The binder covers a patch of exposed loops, flanked by a helix and a strand, on a bacterial dinitrogenase iron-molybdenum cofactor biosynthesis domain-containing protein. The binder is a nanobody, numbered sequentially along its chain.

Target sequence: MKIAIESNDGVTIKSPFVRTTGYLVYDVEQSGITGTEFRKTESKQKTVGPVTKLPVMVNDCKTVISRGMNRGNLQSLKEKGIDVFITFKLSARDAVKFYLKENLINSKTLY

Starting nanobody: EVQLVESGGGLVQPGGSLRLSCAASGFTFSSYVMSWVRQAPGKGLEWVATINPDGSERDYVDSVQGRFTISRDNAKKSLYLQMNSLRAEDTAVYYCARPETIDGVPIIEGPKRGQGTLVTVSS

Predicted starting complex, target first:
Amino acid sequence: MKIAIESNDGVTIKSPFVRTTGYLVYDVEQSGITGTEFRKTESKQKTVGPVTKLPVMVNDCKTVISRGMNRGNLQSLKEKGIDVFITFKLSARDAVKFYLKENLINSKTLY
Amino acid sequence: EVQLVESGGGLVQPGGSLRLSCAASGFTFSSYVMSWVRQAPGKGLEWVATINPDGSERDYVDSVQGRFTISRDNAKKSLYLQMNSLRAEDTAVYYCARPETIDGVPIIEGPKRGQGTLVTVSS
Repeated sequence: MKIAIESNDGVTIKSPFVRTTGYLVYDVEQSGITGTEFRKTESKQKTVGPVTKLPVMVNDCKTVISRGMNRGNLQSLKEKGIDVFITFKLSARDAVKFYLKENLINSKTLY
Repeated sequence: EVQLVESGGGLVQPGGSLRLSCAASGFTFSSYVMSWVRQAPGKGLEWVATINPDGSERDYVDSVQGRFTISRDNAKKSLYLQMNSLRAEDTAVYYCARPETIDGVPIIEGPKRGQGTLVTVSS
């Protein structure tokens, strides 16, 4: 599965009061984190869809980990069935580790 | 009723220090992320610093990193900003800010804030 973290620098979770310009995406399997990718809204030219472009970047993700977001992004993620997990961690790596620890403990499912 | 009251602003020379305070009431202060934001003359709001509910995580805009320290005292329902090595570009009205939430998600538009406290850094 894929877990996205709102990040403008590819290392930290962005402050809730700054605009999101990217996502750090972790590939997660039963054995743990197997990959990472930094997806940025590097747009030299506007394409289609004004403010919904960010949620499209994470359509393949189960969850977005965030410290807070604008109302339009939240609505778009909810409409796409993407979970929003709120954290107070600053490190994206620490946030995803904390998220996975909580899910693994509560789930106890077959993998 | 949510109230946030900032204080501690004033006139200070470059290189000086100030400590801002914010008294909070009307909500469970210890459950909220809190921030300082500022507005320089003729400019929009700029985020300055954020602190998580228990105070263990803190984050700063690059221009104040290493000079400013955000802190909180949950027992006193108070938020603080220690500002050291002040520069002319730090001149602004400073606001204590609490995000609004929807379904537990902090929303960046329209945070609750007080009337602000003016910091002027000038020779």

Initially, CDR1 and CDR2 gather around target Phe88, while binder Ser35, Trp47, Ile108 and Pro111 surround target Phe17. CDR3 pairs with the backbone of target Met69 and reaches the helix carrying Arg71, Leu74 and Lys78. Each mutant is compared with the template, the best design so far. All structures and outcomes reflect a computational prediction of the interface, with no laboratory measurement behind them.

Ile108Val, in CDR3, is inferior by the score. Isoleucine lies against target Phe17, Met69 and Asn70, with a backbone hydrogen bond to Met69. The valine mutant cannot be placed reliably, suggesting that the starting interface is sensitive to losing even a methyl group.

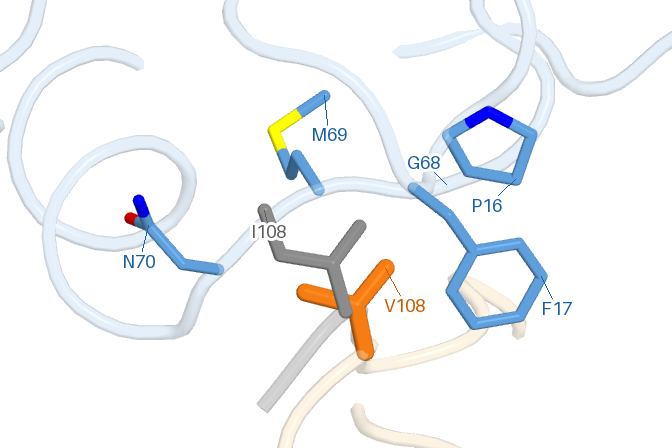
Ile108Val near target Phe17, Met69 and Asn70, with the old side chain gray, the new one orange and target residues blue. Only one of the repeated predictions is pictured each time, with dashes for its possible hydrogen bonds; some don't hold up in repeat predictions, and the text doesn't count them.

Asp59Thr, Ile102Leu and Ile107Tyr together are predicted to diminish binding greatly. Asp59 in CDR2 forms a salt bridge with target Arg67, and both CDR3 isoleucines rest on target Arg71. No dependable pose emerges, so the lost charge and the altered shapes all remain suspects.

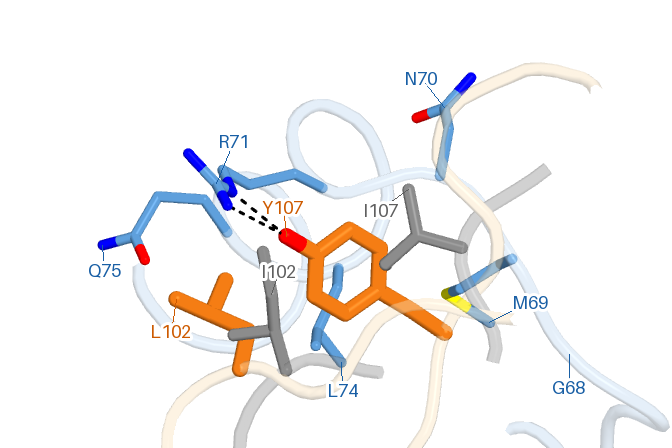
Ile107Tyr and Ile102Leu beside target Arg71 and Leu74.

Val33Met, in CDR1, is predicted to boost binding. Valine reaches only target Phe88, whereas methionine also meets Pro16 and Phe17. Its longer, flexible side chain appears to link two hydrophobic parts of the site. This mutant becomes the template.

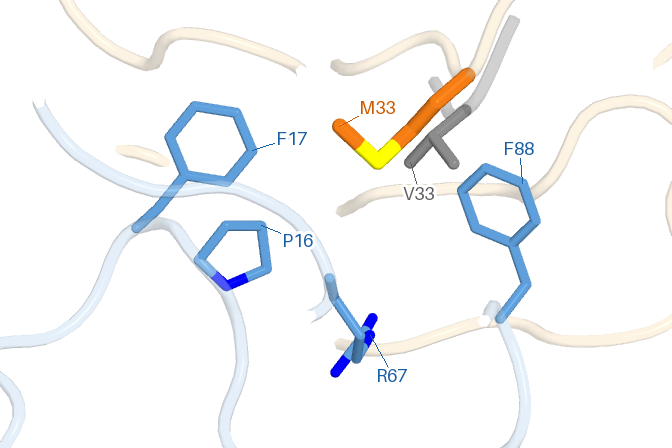
Val33Met with target Pro16, Phe17 and Phe88.

The combination of Glu57Tyr, Asp59Tyr and Pro106Tyr is far inferior by the score. In the template, Glu57 touches target Leu90, Asp59 pairs with target Arg67, and Pro106 fits against target Gly68 and Ile86. The mutant's placement is uncertain, perhaps because the tyrosines add bulk and remove negative charge.

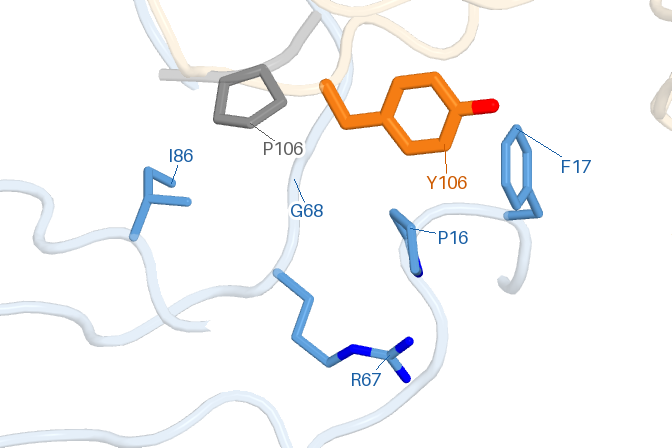
Pro106Tyr near target Arg67, Gly68 and Ile86.

Ser35Trp, Ile102Phe and Gly104Ile are jointly predicted to destabilize the complex severely. Ser35 sits against target Phe17, Ile102 lies on the target helix, and Gly104 grazes target Ile86. Every replacement is larger, so crowding is plausible, although there is no trustworthy pose to inspect.

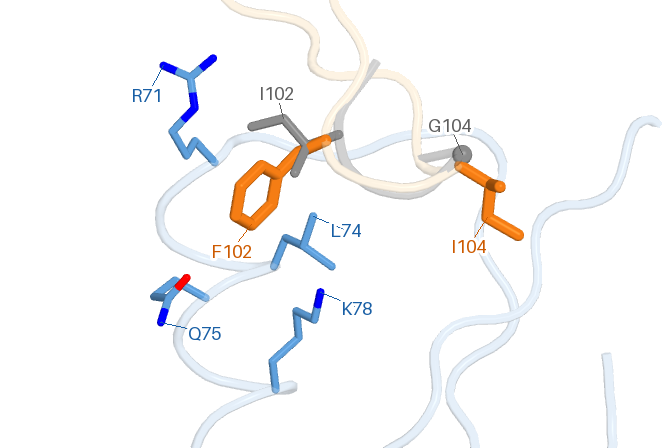
Ile102Phe and Gly104Ile beside target Arg71, Leu74 and Lys78.

Pairing Asp59Asn with Glu109Tyr is predicted to be very harmful. Asparagine lacks the charge that complements target Arg67, and tyrosine replaces a CDR3 glutamate that contacts target Asn70 and hydrogen-bonds to the Arg71 backbone. Either loss could explain why the mutant finds no clear binding position.

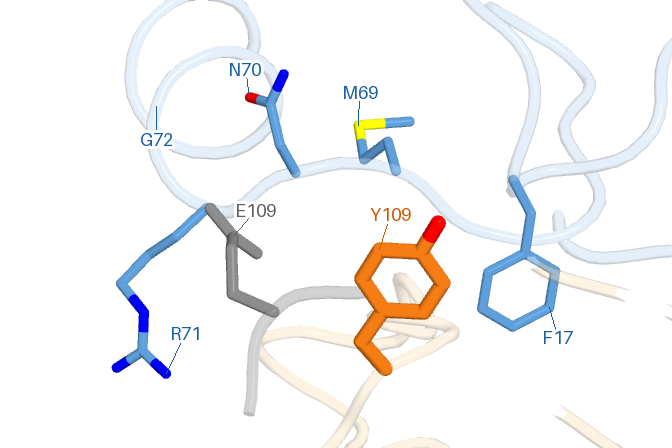
Glu109Tyr laid onto the template's pose, near target Asn70 and Arg71.

Ile108Val, now in the presence of Met33, is predicted to be harmless. Valine keeps the contacts with target Pro16, Phe17, Met69 and Asn70, including the backbone hydrogen bond. Met33, the only difference from the earlier attempt, apparently makes the shorter side chain tolerable. With nothing gained, the template stays.

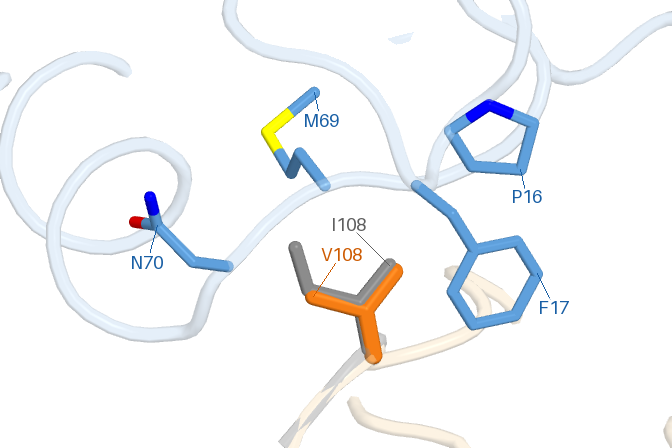
Ile108Val among target Pro16, Phe17, Met69 and Asn70.

In CDR2, Asn52Leu is predicted to diminish binding. Both side chains touch target Phe88, but the salt bridge to target Arg67 passes from binder Asp59 to Glu57. The cost may lie in this rearrangement.

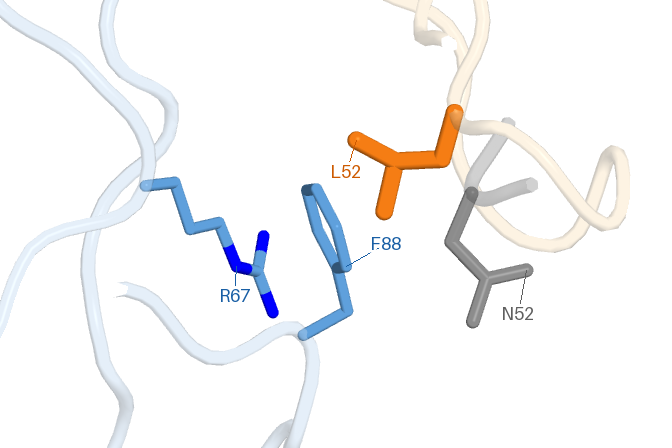
Asn52Leu with target Arg67 and Phe88.

Ile108Thr is about level with the template by the score and is not retained. Threonine, also beta-branched, preserves the backbone bond and the packing with target Pro16, Phe17 and Met69. It gives up target Asn70, and binder Met33 leaves target Phe88, at no evident cost.

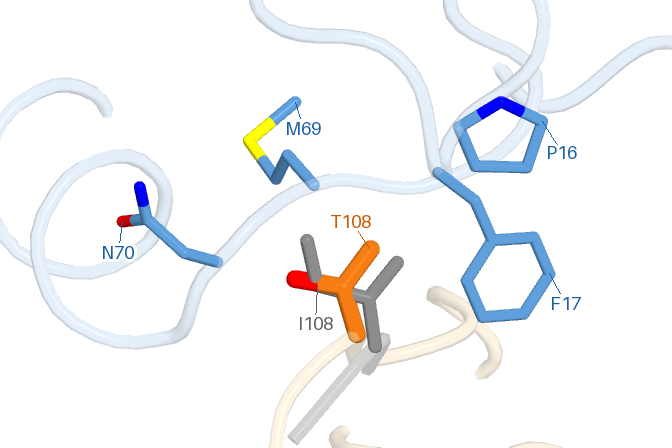
Ile108Thr beside target Pro16, Phe17, Met69 and Asn70.

The CDR3 mutant combining Pro99Leu, Ile108Thr and Glu109Asp is superior by the score. Pro99 has no steady partner, but leucine reaches target Pro16 and Phe17. Thr108 packs less widely than isoleucine yet hydrogen-bonds to the target Asn70 backbone, and Asp109 keeps the glutamate's contacts. Binder Glu57 also gains a contact with target Lys89 and a bond to the Leu90 backbone. Since Ile108Thr alone is neutral, the other mutations probably contribute, though their shares cannot be separated. All three enter the template.

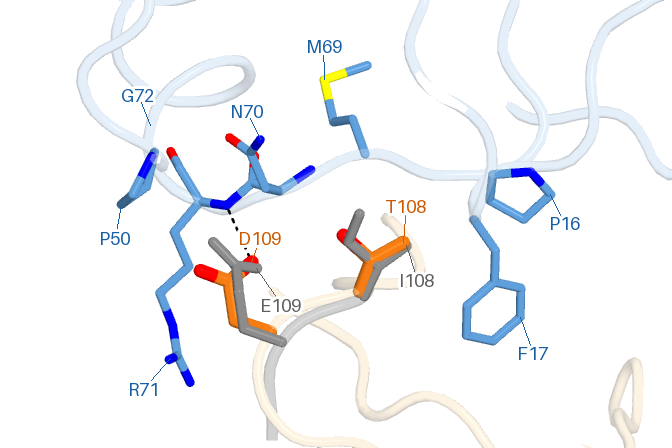
Ile108Thr and Glu109Asp along target Met69, Asn70 and Arg71.

Glu57Gln, Pro106Ile and Thr108Val together are predicted to destabilize the complex greatly. Gln57 loses target Lys89 and Leu90, Ile106 loses target Gly68, and Val108 lacks the hydrogen bond to target Asn70. The nanobody shifts, drawing framework Trp47 off target Ser15 and Val18, and the new contacts it makes do not appear to compensate.

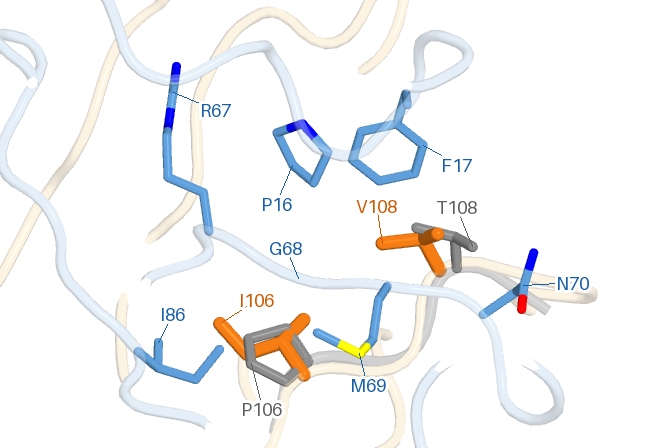
Thr108Val and Pro106Ile near target Gly68, Met69, Asn70 and Ile86.

Asn52Met with Leu99Tyr is much inferior by the score. Methionine engages target Phe88 more fully, but tyrosine keeps only Phe17 of leucine's target partners. Binder Trp47, Pro53 and Glu57 lose contacts too, so the larger residues may disturb the fit, despite a new salt bridge from Asp109 to target Arg71.

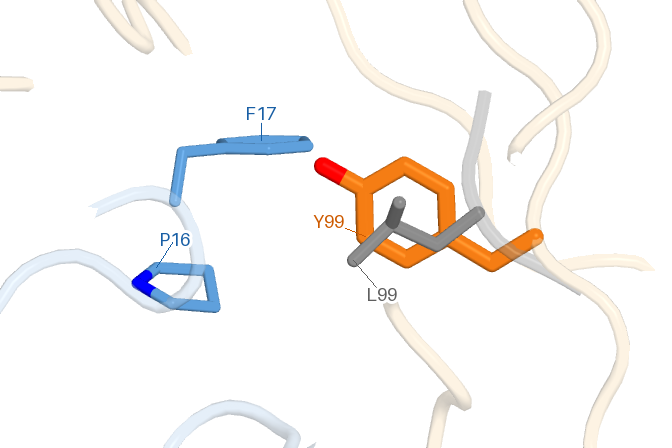
Leu99Tyr beside target Pro16 and Phe17.

Ser35Pro with Gly104Ala is predicted to stabilize the complex. Position 35 still meets target Phe17 and position 104 still skims target Ile86, so contacts do not explain the gain. Both mutations restrict backbone motion, which might favor the bound shape. The template takes both.

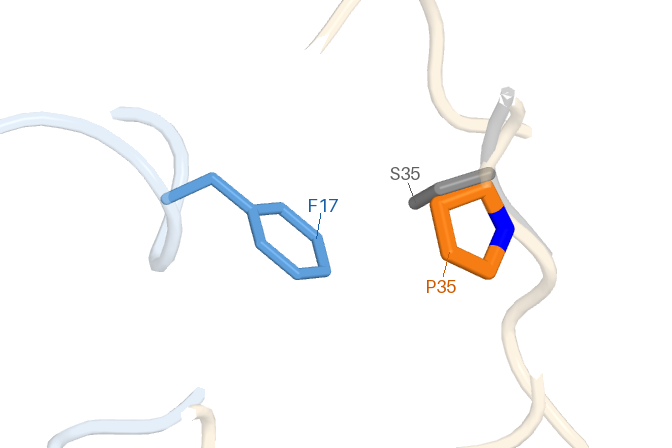
Ser35Pro next to target Phe17.

Thr50Ile and Arg58Tyr, both in CDR2, are predicted to diminish binding sharply. Thr50 lightly brushes target Ser15, Phe17 and Arg67, while isoleucine brushes only Phe17. Tyr58 loses a faint contact with target Leu90. The damage may be indirect, as binder Met33, Trp47 and Glu57 also lose packing.

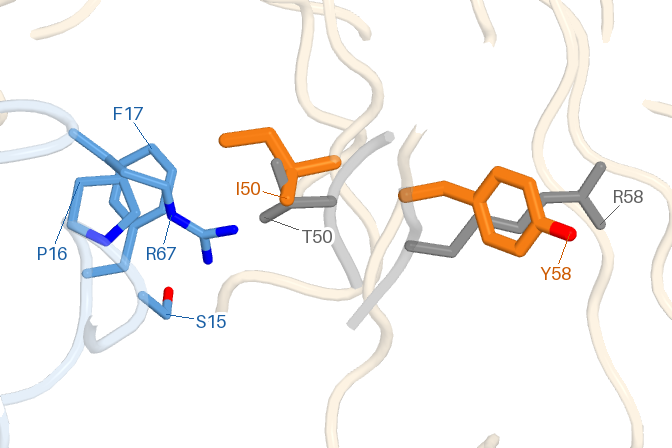
Thr50Ile and Arg58Tyr with target Ser15, Phe17 and Arg67.

Reversing an earlier mutation, Asp109Glu is predicted to be harmless. Glutamate retains the packing on target Asn70 and Arg71 and the bond to the Arg71 backbone. The salt bridge to that arginine and the bond from Thr108 to target Asn70 disappear, suggesting that neither is essential. The template keeps Asp109.

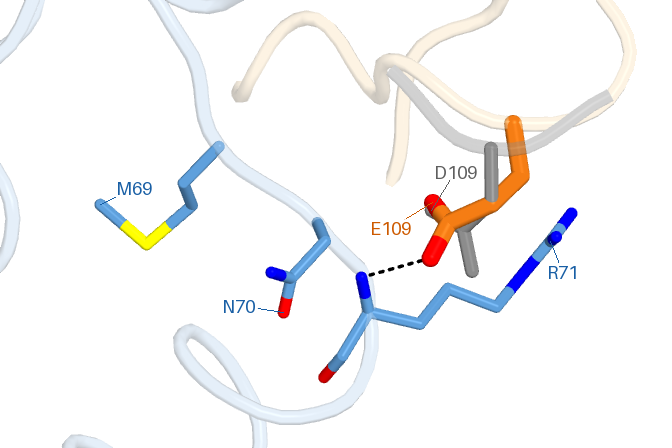
Asp109Glu beside target Met69, Asn70 and Arg71.

The mutant carrying Ser31Leu, Asp103Ser and Ile107Tyr is far inferior by the score. Ser31 in CDR1 has no regular partner, but Asp103 forms a salt bridge with target Lys78, and Ile107 leans on target Arg71. A weaker hold on the helix is plausible, although the pose is too uncertain to confirm it.

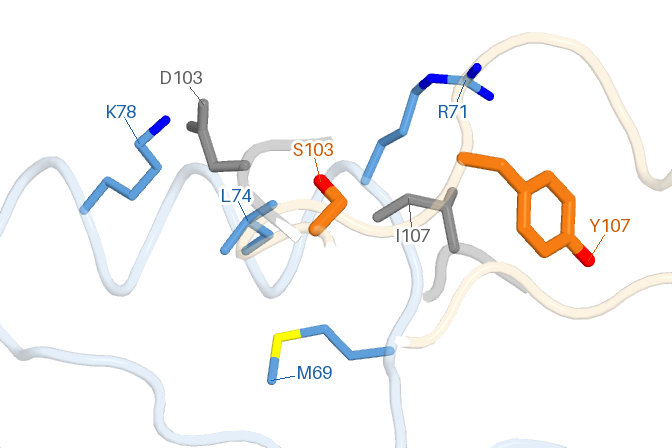
Ile107Tyr and Asp103Ser laid onto the template's pose, near target Arg71 and Lys78.

Pro53Tyr with Pro106Phe is predicted to be very harmful. Tyr53 still touches target Phe88. Phe106 keeps target Ile86 and the Met69 backbone bond, trading Gly68 for Phe88. Such modest changes hardly explain the result, and the prolines may serve to shape their loops.

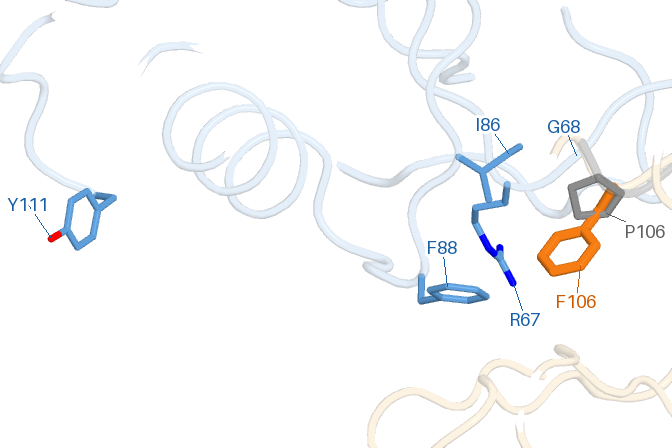
Pro106Phe among target Gly68, Ile86 and Phe88.

Pro35Trp and Asp109Asn together are predicted to destabilize the complex severely. Tryptophan puts a large ring where proline meets target Phe17, and asparagine removes the charge paired with target Arg71. As with the earlier Trp35 mutant, no reliable pose results, but neither case isolates the tryptophan.

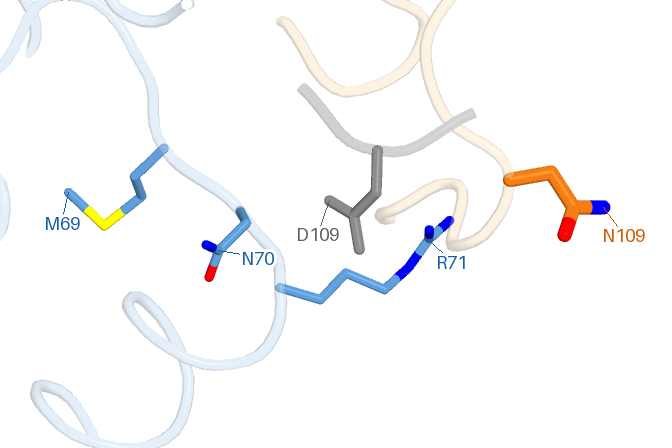
Asp109Asn laid onto the template's pose, beside target Asn70 and Arg71.

Glu57Asp with Asp109Ser is predicted to diminish binding greatly. The shorter Asp57 no longer rests on target Leu90. Ser109 only grazes target Arg71, without the hydrogen bond or salt bridge. Both replacements seem to fall short of their partners.

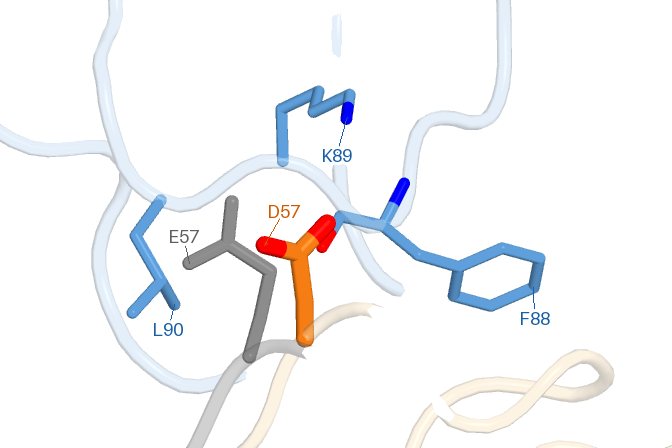
Glu57Asp near target Phe88, Lys89 and Leu90.

The best design carries Val33Met, Ser35Pro, Pro99Leu, Gly104Ala, Ile108Thr and Glu109Asp. It is far superior to the start by the score, and its interface is predicted with confidence.

Final nanobody: EVQLVESGGGLVQPGGSLRLSCAASGFTFSSYMMPWVRQAPGKGLEWVATINPDGSERDYVDSVQGRFTISRDNAKKSLYLQMNSLRAEDTAVYYCARLETIDAVPITDGPKRGQGTLVTVSS

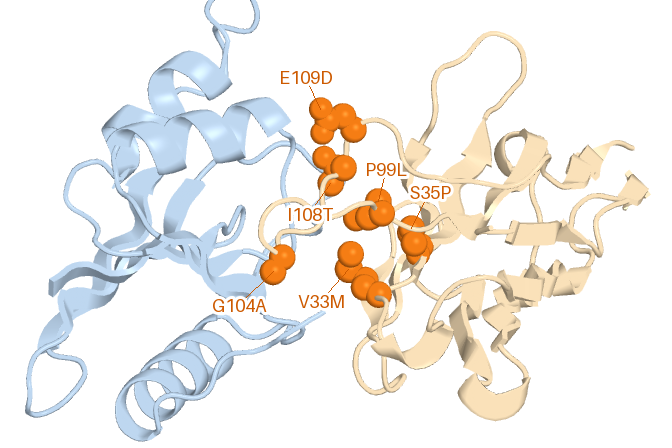
The final complex, with the target pale blue, the binder pale orange and side chains that differ from the start as orange spheres.

The predictions favor a binder that covers target Pro16, Phe17 and Phe88 with nonpolar side chains, using Met33, Pro35 and Leu99 alongside framework Trp47. Of these, only methionine at 33 has a benefit shown in isolation. In CDR2 they favor Asn52 and Pro53 against target Phe88, Glu57 reaching target Leu90, and Asp59 opposite target Arg67.

In CDR3, the favored arrangement has Pro106 and residue 108 bonded to the backbone of target Met69, with isoleucine, valine or threonine acceptable at 108 once Met33 is present. Aliphatic residues at 102, 105 and 107 cover the target helix and strand, Asp103 faces target Lys78, and either acidic residue at 109 suits target Arg71. The predictions disfavor leucine at 52, along with combinations that remove these acids, replace the interface prolines or add aromatic rings, although mutations made together cannot be blamed individually.